# Varying a nanobody against a cyanobacterial DUF4258 protein

A phenylalanine sat on one of the target's helices, offering its aromatic ring to the binder amid leucines, prolines and acidic side chains. The target was a DUF4258 domain-containing protein from Cyanophyceae, and the binder was a 123-residue nanobody. Every structure and binding outcome here was computed, and none was measured.

Target sequence: MNQQPDYQVEKTALIKELSLLGIKHTPEKIVRIARQPDGKIVFLEEGNTEAGLQHILENHFDQFTDVGIEPHQIPDAVIAAVTQGRIVGYQGRKKTRLIYEVSFNSKIHYIAVTISNNGYIVGANPRTSP

Starting nanobody: QLQLQESGPGLVKPSETLSLTCTVSGGSVSDVLYSWGWIRQPPGKGLEWIGHIFRTGGTKYNPSLENRVTISVDTSKNQFSLKLSSVTAADTAVYYCARLIFYLEPLAGIDYRGQGTLVTVSS

This is the structural model for those sequences.
């Protein structure tokens, strides 16, 4: 995908900032990266079967399409949730996966996202309710 | 080693359907990080993305062609295919199948491509 010029400049700057902060990352595998309103950098890597985009797709591909998020939009929807959404709950026995309410494709979505302390997006799944 | 190989007739009559198959080896059409697509290059012209398909059967097509294009996947044979209906001389091109990084723009997302096969539309 040919990225917008503004995003490519921002992506490069944010990746450089991760390096300066000593945050473990694989620059060439970063799919999306953004800053949350509080200043924290969050990033989605291609990942593997345990974490990241591959993990999300292996477990939740159809769930995203079922709620109207097309496959190519999944990275953008996850980033939108954690940068533009509001926290409305949490999921899981350790309560570490926050549920974000966000407008995407002109519809309200609920997307549960686990973000590590360093900003790595570990997993995400859509929900039909809070 | 991932390899993509196009197969199908090299000559198609006007108004008929162009039909091509891509056989994938060294990888799987079920890999969730990719989509599987068709690209063509008319003689002396640039590449044109035709469309692509995901392992689930979901498709996305070039709007200029979408009324005439069907792409399908057969995961059991590790193949995907192109049908382009109602062809004219303007559809003469080298056709490539490709593995695409689905979250990039189609032509920018080509990660592996076949050798290509010339399809000529002629009476």
């Amino acid at each position: 995908m040919n990225q917008q010029p503004d995003y490519q400049v921002e992506k490069t700057a944010l990746i450089k900032e991760l390096s300066l902060l000593g945050i473990k990352h694989t620059p060439e595998k970063i799919v999306r990266i953004a800053r949350q309103p509080d200043g924290k950098i969050v990033f989605l890597e291609e990942g593997n079967t345990e974490a990241g985009l591959q993990h999300i797709l292996e477990n939740h591909f159809d769930q995203f399409t079922d709620v109207g998020i097309e496959p190519h939009q999944i990275p953008d929807a996850v980033i939108a949730a954690v940068t533009q959404g509001r926290i409305v709950g949490y999921q899981g026995r350790k309560k570490t996966r926050l549920i974000y309410e966000v407008s995407f494709n002109s519809k309200i979505h609920y997307i549960a996202v686990t973000i590590s302390n360093n900003g790595y997006i570990v997993g995400a799944n859509p929900r039909t309710s809070p | 080693q991932l390899q993509l190989q196009e197969s199908g007739p090299g000559l198609v009559k006007p108004s008929e359907t162009l039909s091509l198959t891509c056989t994938v080896s060294g990888g799987s059409v079920s890999d969730v990080l990719y989509s599987w697509g068709w690209i063509r290059q008319p003689p002396g012209k640039g590449l044109e993305w035709i469309g692509h398909i995901f392992r689930t059967g979901g498709t996305k097509y070039n709007p200029s062609l979408e009324n005439r294009v069907t792409i399908s996947v057969d995961t059991s044979k590790n193949q995907f295919s192109l049908k382009l209906s109602s062809v004219t001389a303007a559809d003469t091109a080298v056709y490539y199948c490709a593995r695409l990084i689905f979250y990039l723009e189609p032509l920018a997302g080509i990660d592996y491509r076949g050798q290509g096969t010339l399809v000529t539309v002629s009476s």

That phenylalanine was Phe61, with residues numbered sequentially along each chain and not by an antibody scheme. In the starting model, all three of the nanobody's binding loops reached the target. From CDR1, Val32 and Leu33 lay against the target's helical residues Leu53, Gln54, Leu57 and Glu58. From CDR2, Phe54 and Thr56 met target Phe61, while CDR3 supplied Phe102 and Tyr103.

Each variant made one substitution in the best nanobody so far, called the reference, and was compared with it.

## F102A

The predicted effect of F102A on binding was neutral. In CDR3, Phe102 had rested against target Leu57, Pro71 and His72, which alanine only grazed. The contacts did not explain why losing the ring cost so little. The starting design remained the reference.

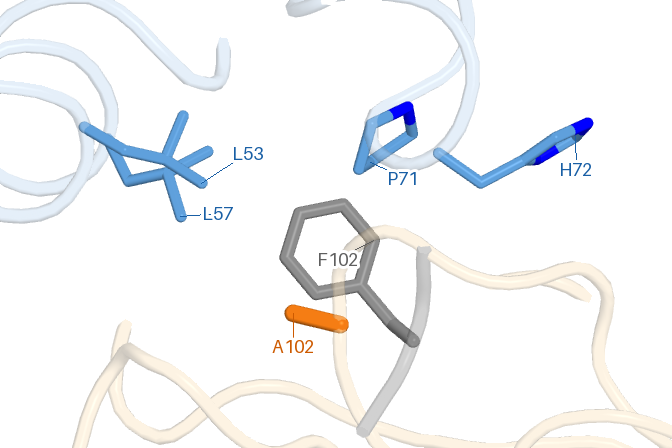
F102A beside target Leu53, Leu57, Pro71 and His72, with the old side chain in gray, the new one in orange and the target's residues in blue. Dashes in these pictures mark polar contacts in a single prediction; a bond that most other predictions lack is treated as absent in the text.

## F54Y

Versus the reference, F54Y was predicted to bind better. Tyrosine at this CDR2 position leaned on target Phe61 and Pro71, just as phenylalanine had. Its added hydroxyl may have suited a partly exposed spot, but the unchanged partners left the reason open. F54Y was carried forward as the new reference.

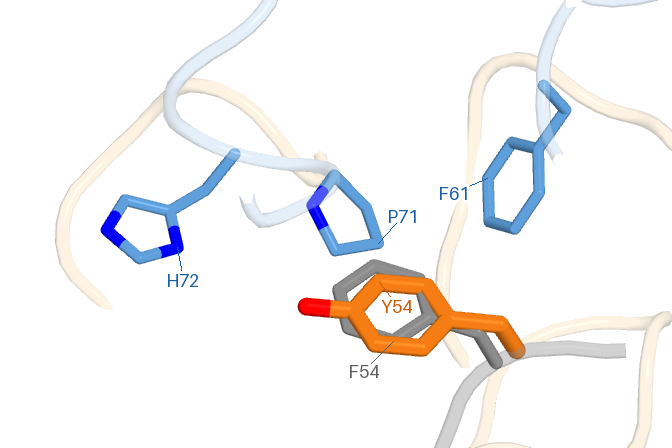
F54Y with target Phe61, Pro71 and His72.

## Y103G

Set against the reference, the Y103G variant was modelled as a far weaker binder. Tyr103 in CDR3 had nestled against target Val31 and Leu53 and formed a hydrogen bond to Glu46. With glycine, the nanobody could not be placed reliably on the target. Removing the side chain presumably sacrificed both interactions and may also have loosened the loop.

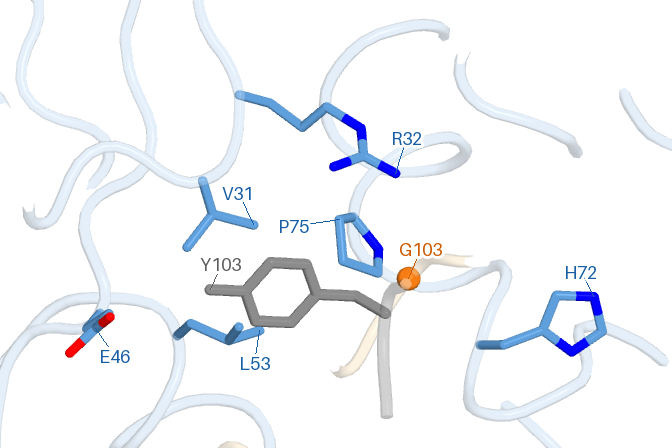
Y103G among target Val31, Arg32, Glu46, Leu53, His72 and Pro75.

## Y54H

The Y54H variant was expected to bind about as well as the reference. Histidine kept no consistent hold on the target, whereas tyrosine had touched Phe61 and Pro71. The reference's salt bridge from binder Lys60 to target Glu70 also disappeared.

Elsewhere, binder Thr56 gained contact with target Pro71, and binder Tyr103 settled against target Glu46. These adjustments may have offset the losses, but with no net gain, Tyr54 stayed.

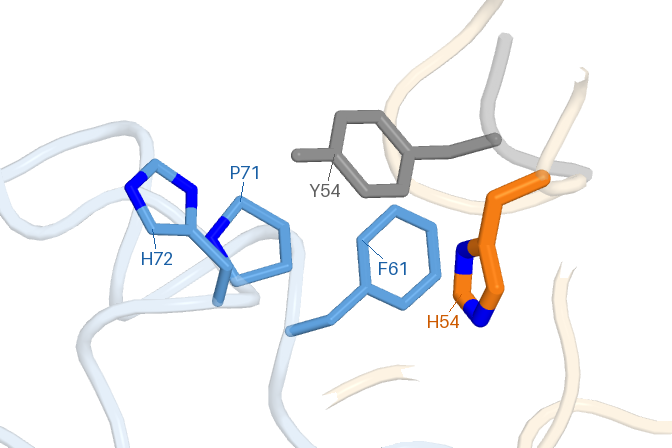
Y54H near target Phe61, Pro71 and His72.

## T56S

T56S had essentially no effect on computed binding. Serine sat against target Phe61 as threonine had, suggesting that this CDR2 contact did not need threonine's extra methyl group. The reference kept Thr56.

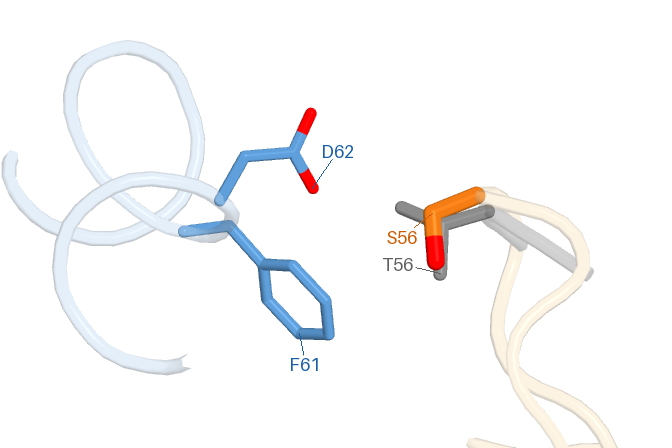
T56S next to target Phe61 and Asp62.

## Y103M

Compared with the reference, Y103M bound far worse in the prediction. No dependable binding arrangement emerged once tyrosine's contacts with target Val31, Leu53 and Glu46 were removed. Methionine is sizeable and hydrophobic, but it has neither a rigid ring nor a hydroxyl to donate a hydrogen bond. Together with Y103G, this suggested that the site wanted one or both of those features.

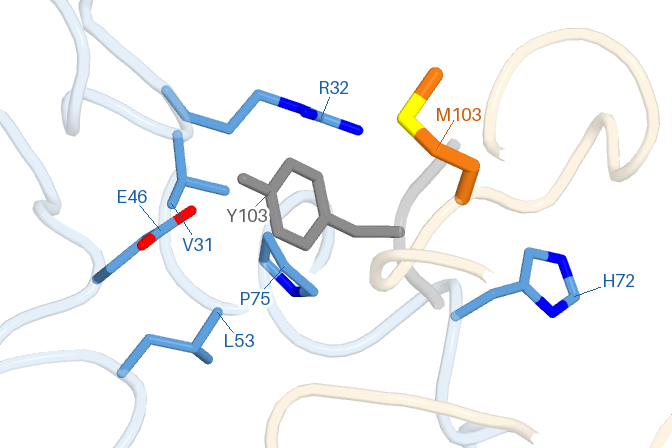
Y103M laid onto the earlier design's pose, with target Val31, Arg32, Glu46 and Leu53.

## Y54M

The Y54M variant came out as a weaker predicted binder than the reference. Where tyrosine had engaged both target Phe61 and Pro71, methionine merely brushed Pro71. Flat rings often fit well against phenylalanine and proline, and a flexible chain was probably a poorer match. Tyr54 was retained.

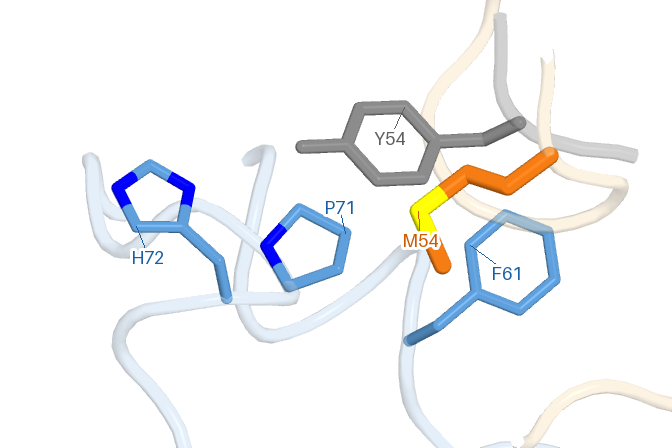
Y54M alongside target Phe61, Pro71 and His72.

## L33Y

The L33Y variant was expected to bind far less avidly than the reference. Leu33 in CDR1 had fitted against target Glu46, Leu53 and Gln54, but with tyrosine there, the model gave no trustworthy placement of the nanobody. The longer, rigid side chain may have been too much for the space beside the helix, and the substitution was dropped.

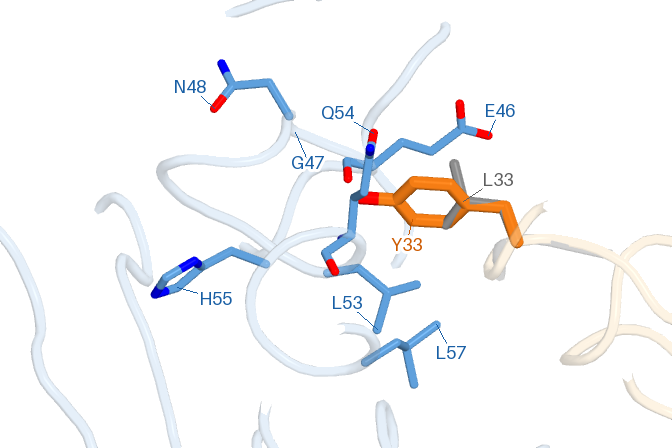
L33Y superimposed on the earlier design's pose, with target Glu46, Leu53, Gln54 and Leu57.

## Y54L

The computed effect of Y54L was strongly unfavorable. Leucine gave up tyrosine's contacts with target Phe61 and Pro71 and found no stable partner of its own. The disturbance reached the other loops: binder Leu33 lost target Gln54, and binder Tyr103 lost its hydrogen bond to target Glu46, although it picked up Pro75.

Hydrophobicity alone was apparently not enough at position 54, where the three aromatic residues had been the better fits overall. The reference was unchanged.

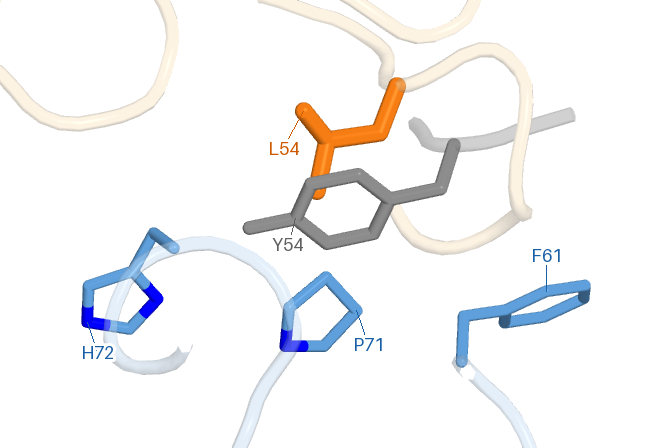
Y54L with target Phe61, Pro71 and His72.

## T56E

Relative to the reference, T56E was predicted to bind worse. Glutamate made no lasting contact where threonine had touched target Phe61. Binder Arg55 now met that ring, and the salt bridge from binder Lys60 to target Glu70 was lost. Since serine had been tolerated, the likely trouble was glutamate's length or its negative charge near target Asp62. Thr56 stayed.

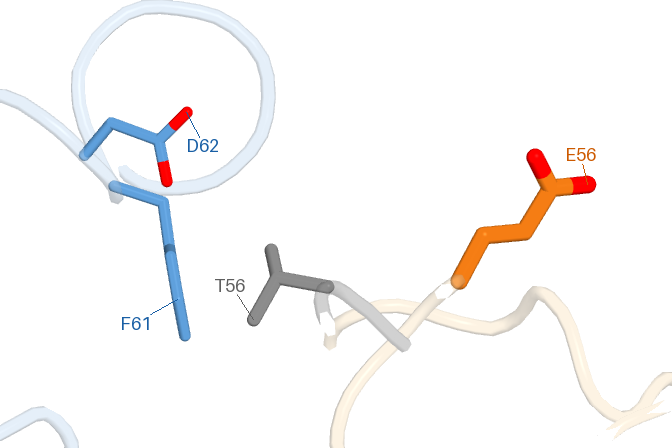
T56E beside target Phe61 and Asp62.

## F102D

Set against the reference, F102D was a far weaker binder in the model. Phe102 had covered target Leu53, Leu57, Pro71 and His72, and the aspartate variant yielded no convincing complex. Loss of the ring was an unlikely explanation, because alanine had been accepted in the starting design. More plausibly, placing a charge against this largely nonpolar patch was costly. Phe102 was kept.

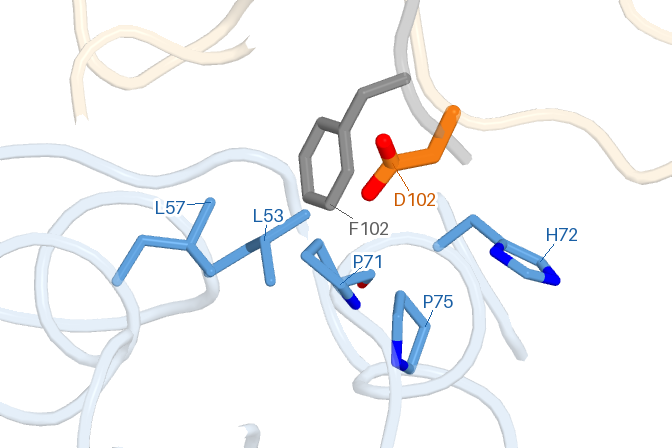
F102D overlaid on the earlier design's pose, with target Leu53, Leu57, Pro71, His72 and Pro75.

## G58Y

The G58Y variant was expected to bind far more avidly than the reference. Gly58 in CDR2 had made no regular contact with the target, whereas tyrosine reached Phe61, Thr65 and Pro71. Over in CDR3, Tyr103 also gained a backbone hydrogen bond to target Arg32.

The new ring appeared to fill unused space, extending the coverage of a patch already engaged by binder Tyr54. This variant, carrying both F54Y and G58Y, became the reference.

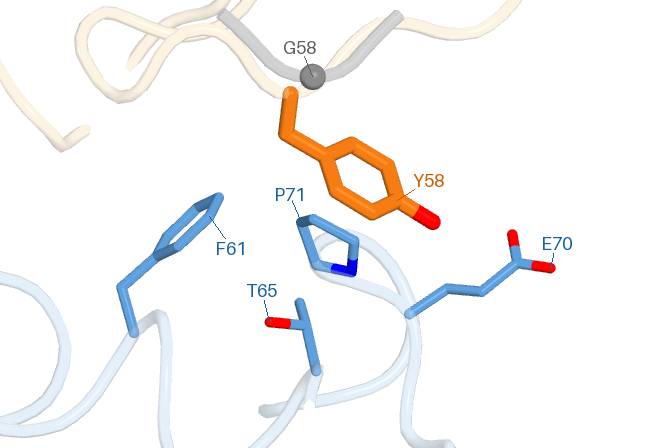
G58Y with target Phe61, Thr65, Glu70 and Pro71.

## Y54R

Y54R had a strongly unfavorable effect on predicted binding. Arginine preserved the contact with target Phe61 but not the one with Pro71. Binder Tyr58 gained a hydrogen bond to target Glu70, while binder Tyr103 lost its backbone hydrogen bond to target Arg32. As with methionine and leucine, a nonaromatic side chain seemed a poor replacement for the ring, so Tyr54 remained.

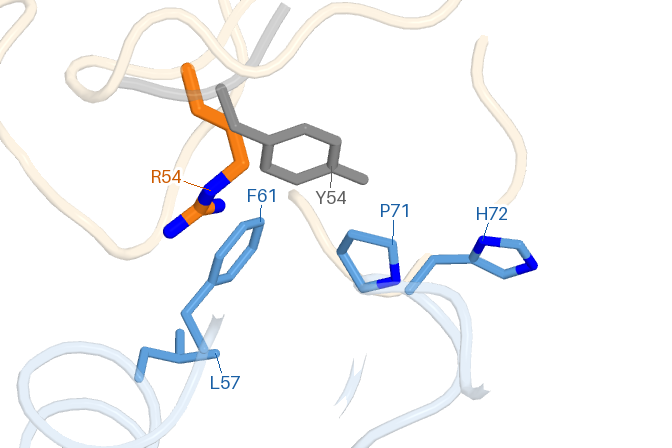
Y54R among target Leu57, Phe61, Pro71 and His72.

## L104Q

Versus the reference, L104Q was modelled to bind about equally well. Leu104 in CDR3 had only skimmed target Gln3, and glutamine formed no persistent contact. The position probably lay too far toward the rim for this change in polarity to matter. The reference kept leucine.

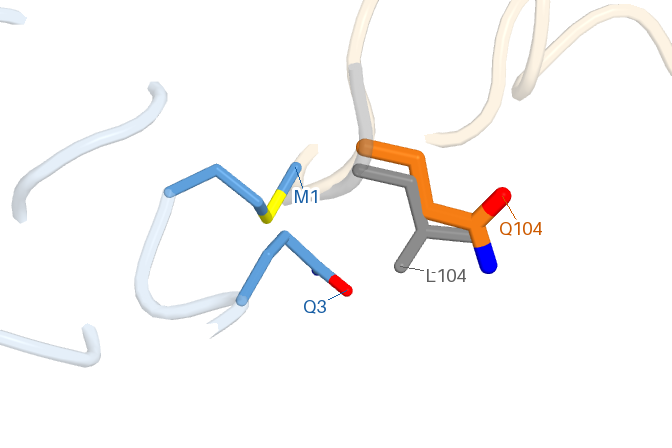
L104Q near target Met1 and Gln3.

## L33K

The L33K variant was a weaker predicted binder than the reference. Leucine had sat snugly against target Glu46, Leu53 and Gln54. Lysine made only glancing contact with Glu46 and Gln54, and no salt bridge appeared despite the nearby acid. Taken with L33Y, this pointed to a preference for a compact hydrophobic side chain, and Leu33 stayed.

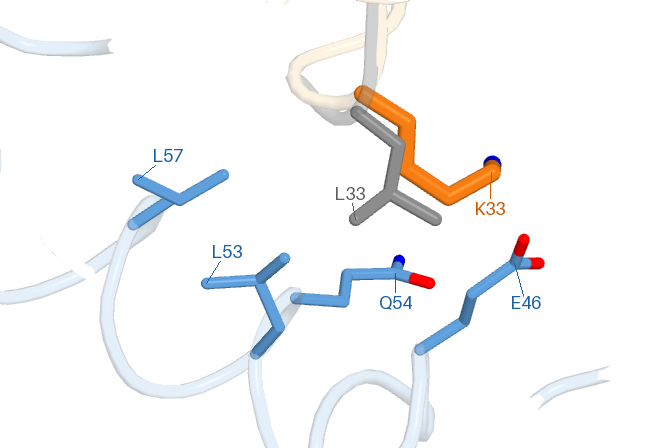
L33K with target Glu46, Leu53, Gln54 and Leu57.

## The resulting design

The best design overall combined F54Y and G58Y. It was predicted to bind far better than the starting nanobody, and its interface was modelled with confidence.

Final nanobody: QLQLQESGPGLVKPSETLSLTCTVSGGSVSDVLYSWGWIRQPPGKGLEWIGHIYRTGYTKYNPSLENRVTISVDTSKNQFSLKLSSVTAADTAVYYCARLIFYLEPLAGIDYRGQGTLVTVSS

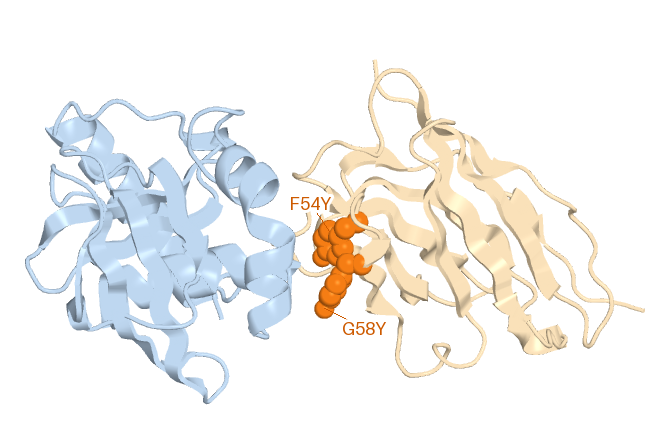
The whole final complex, with the target in pale blue, the binder in pale orange and the side chains from F54Y and G58Y as orange spheres.

## What this target wanted from a binder

The predictions favored aromatic rings from CDR2 around target Phe61 and Pro71. Tyrosine at binder position 58 brought the largest gain. At position 54, tyrosine beat phenylalanine and was roughly matched by histidine, while methionine, leucine and arginine fell behind.

Around target Leu53 and Glu46, the models favored keeping binder Tyr103, with its ring and hydrogen bonding, and the compact, hydrophobic Leu33. Neither accepted the replacements tried. Binder Val32, Lys60 and Glu105 also touched the target in the final model, Lys60 through its salt bridge to target Glu70, but their importance went untested.

Other binder positions allowed more freedom: threonine or serine at 56, phenylalanine or alanine at 102, and leucine or glutamine at 104. The predictions argued against acidic residues at 56 and 102, basic ones at 33 and 54, and a bulky ring at 33. Overall, they favored uncharged, well-fitted side chains over the target's helices, with tyrosines at 54, 58 and 103.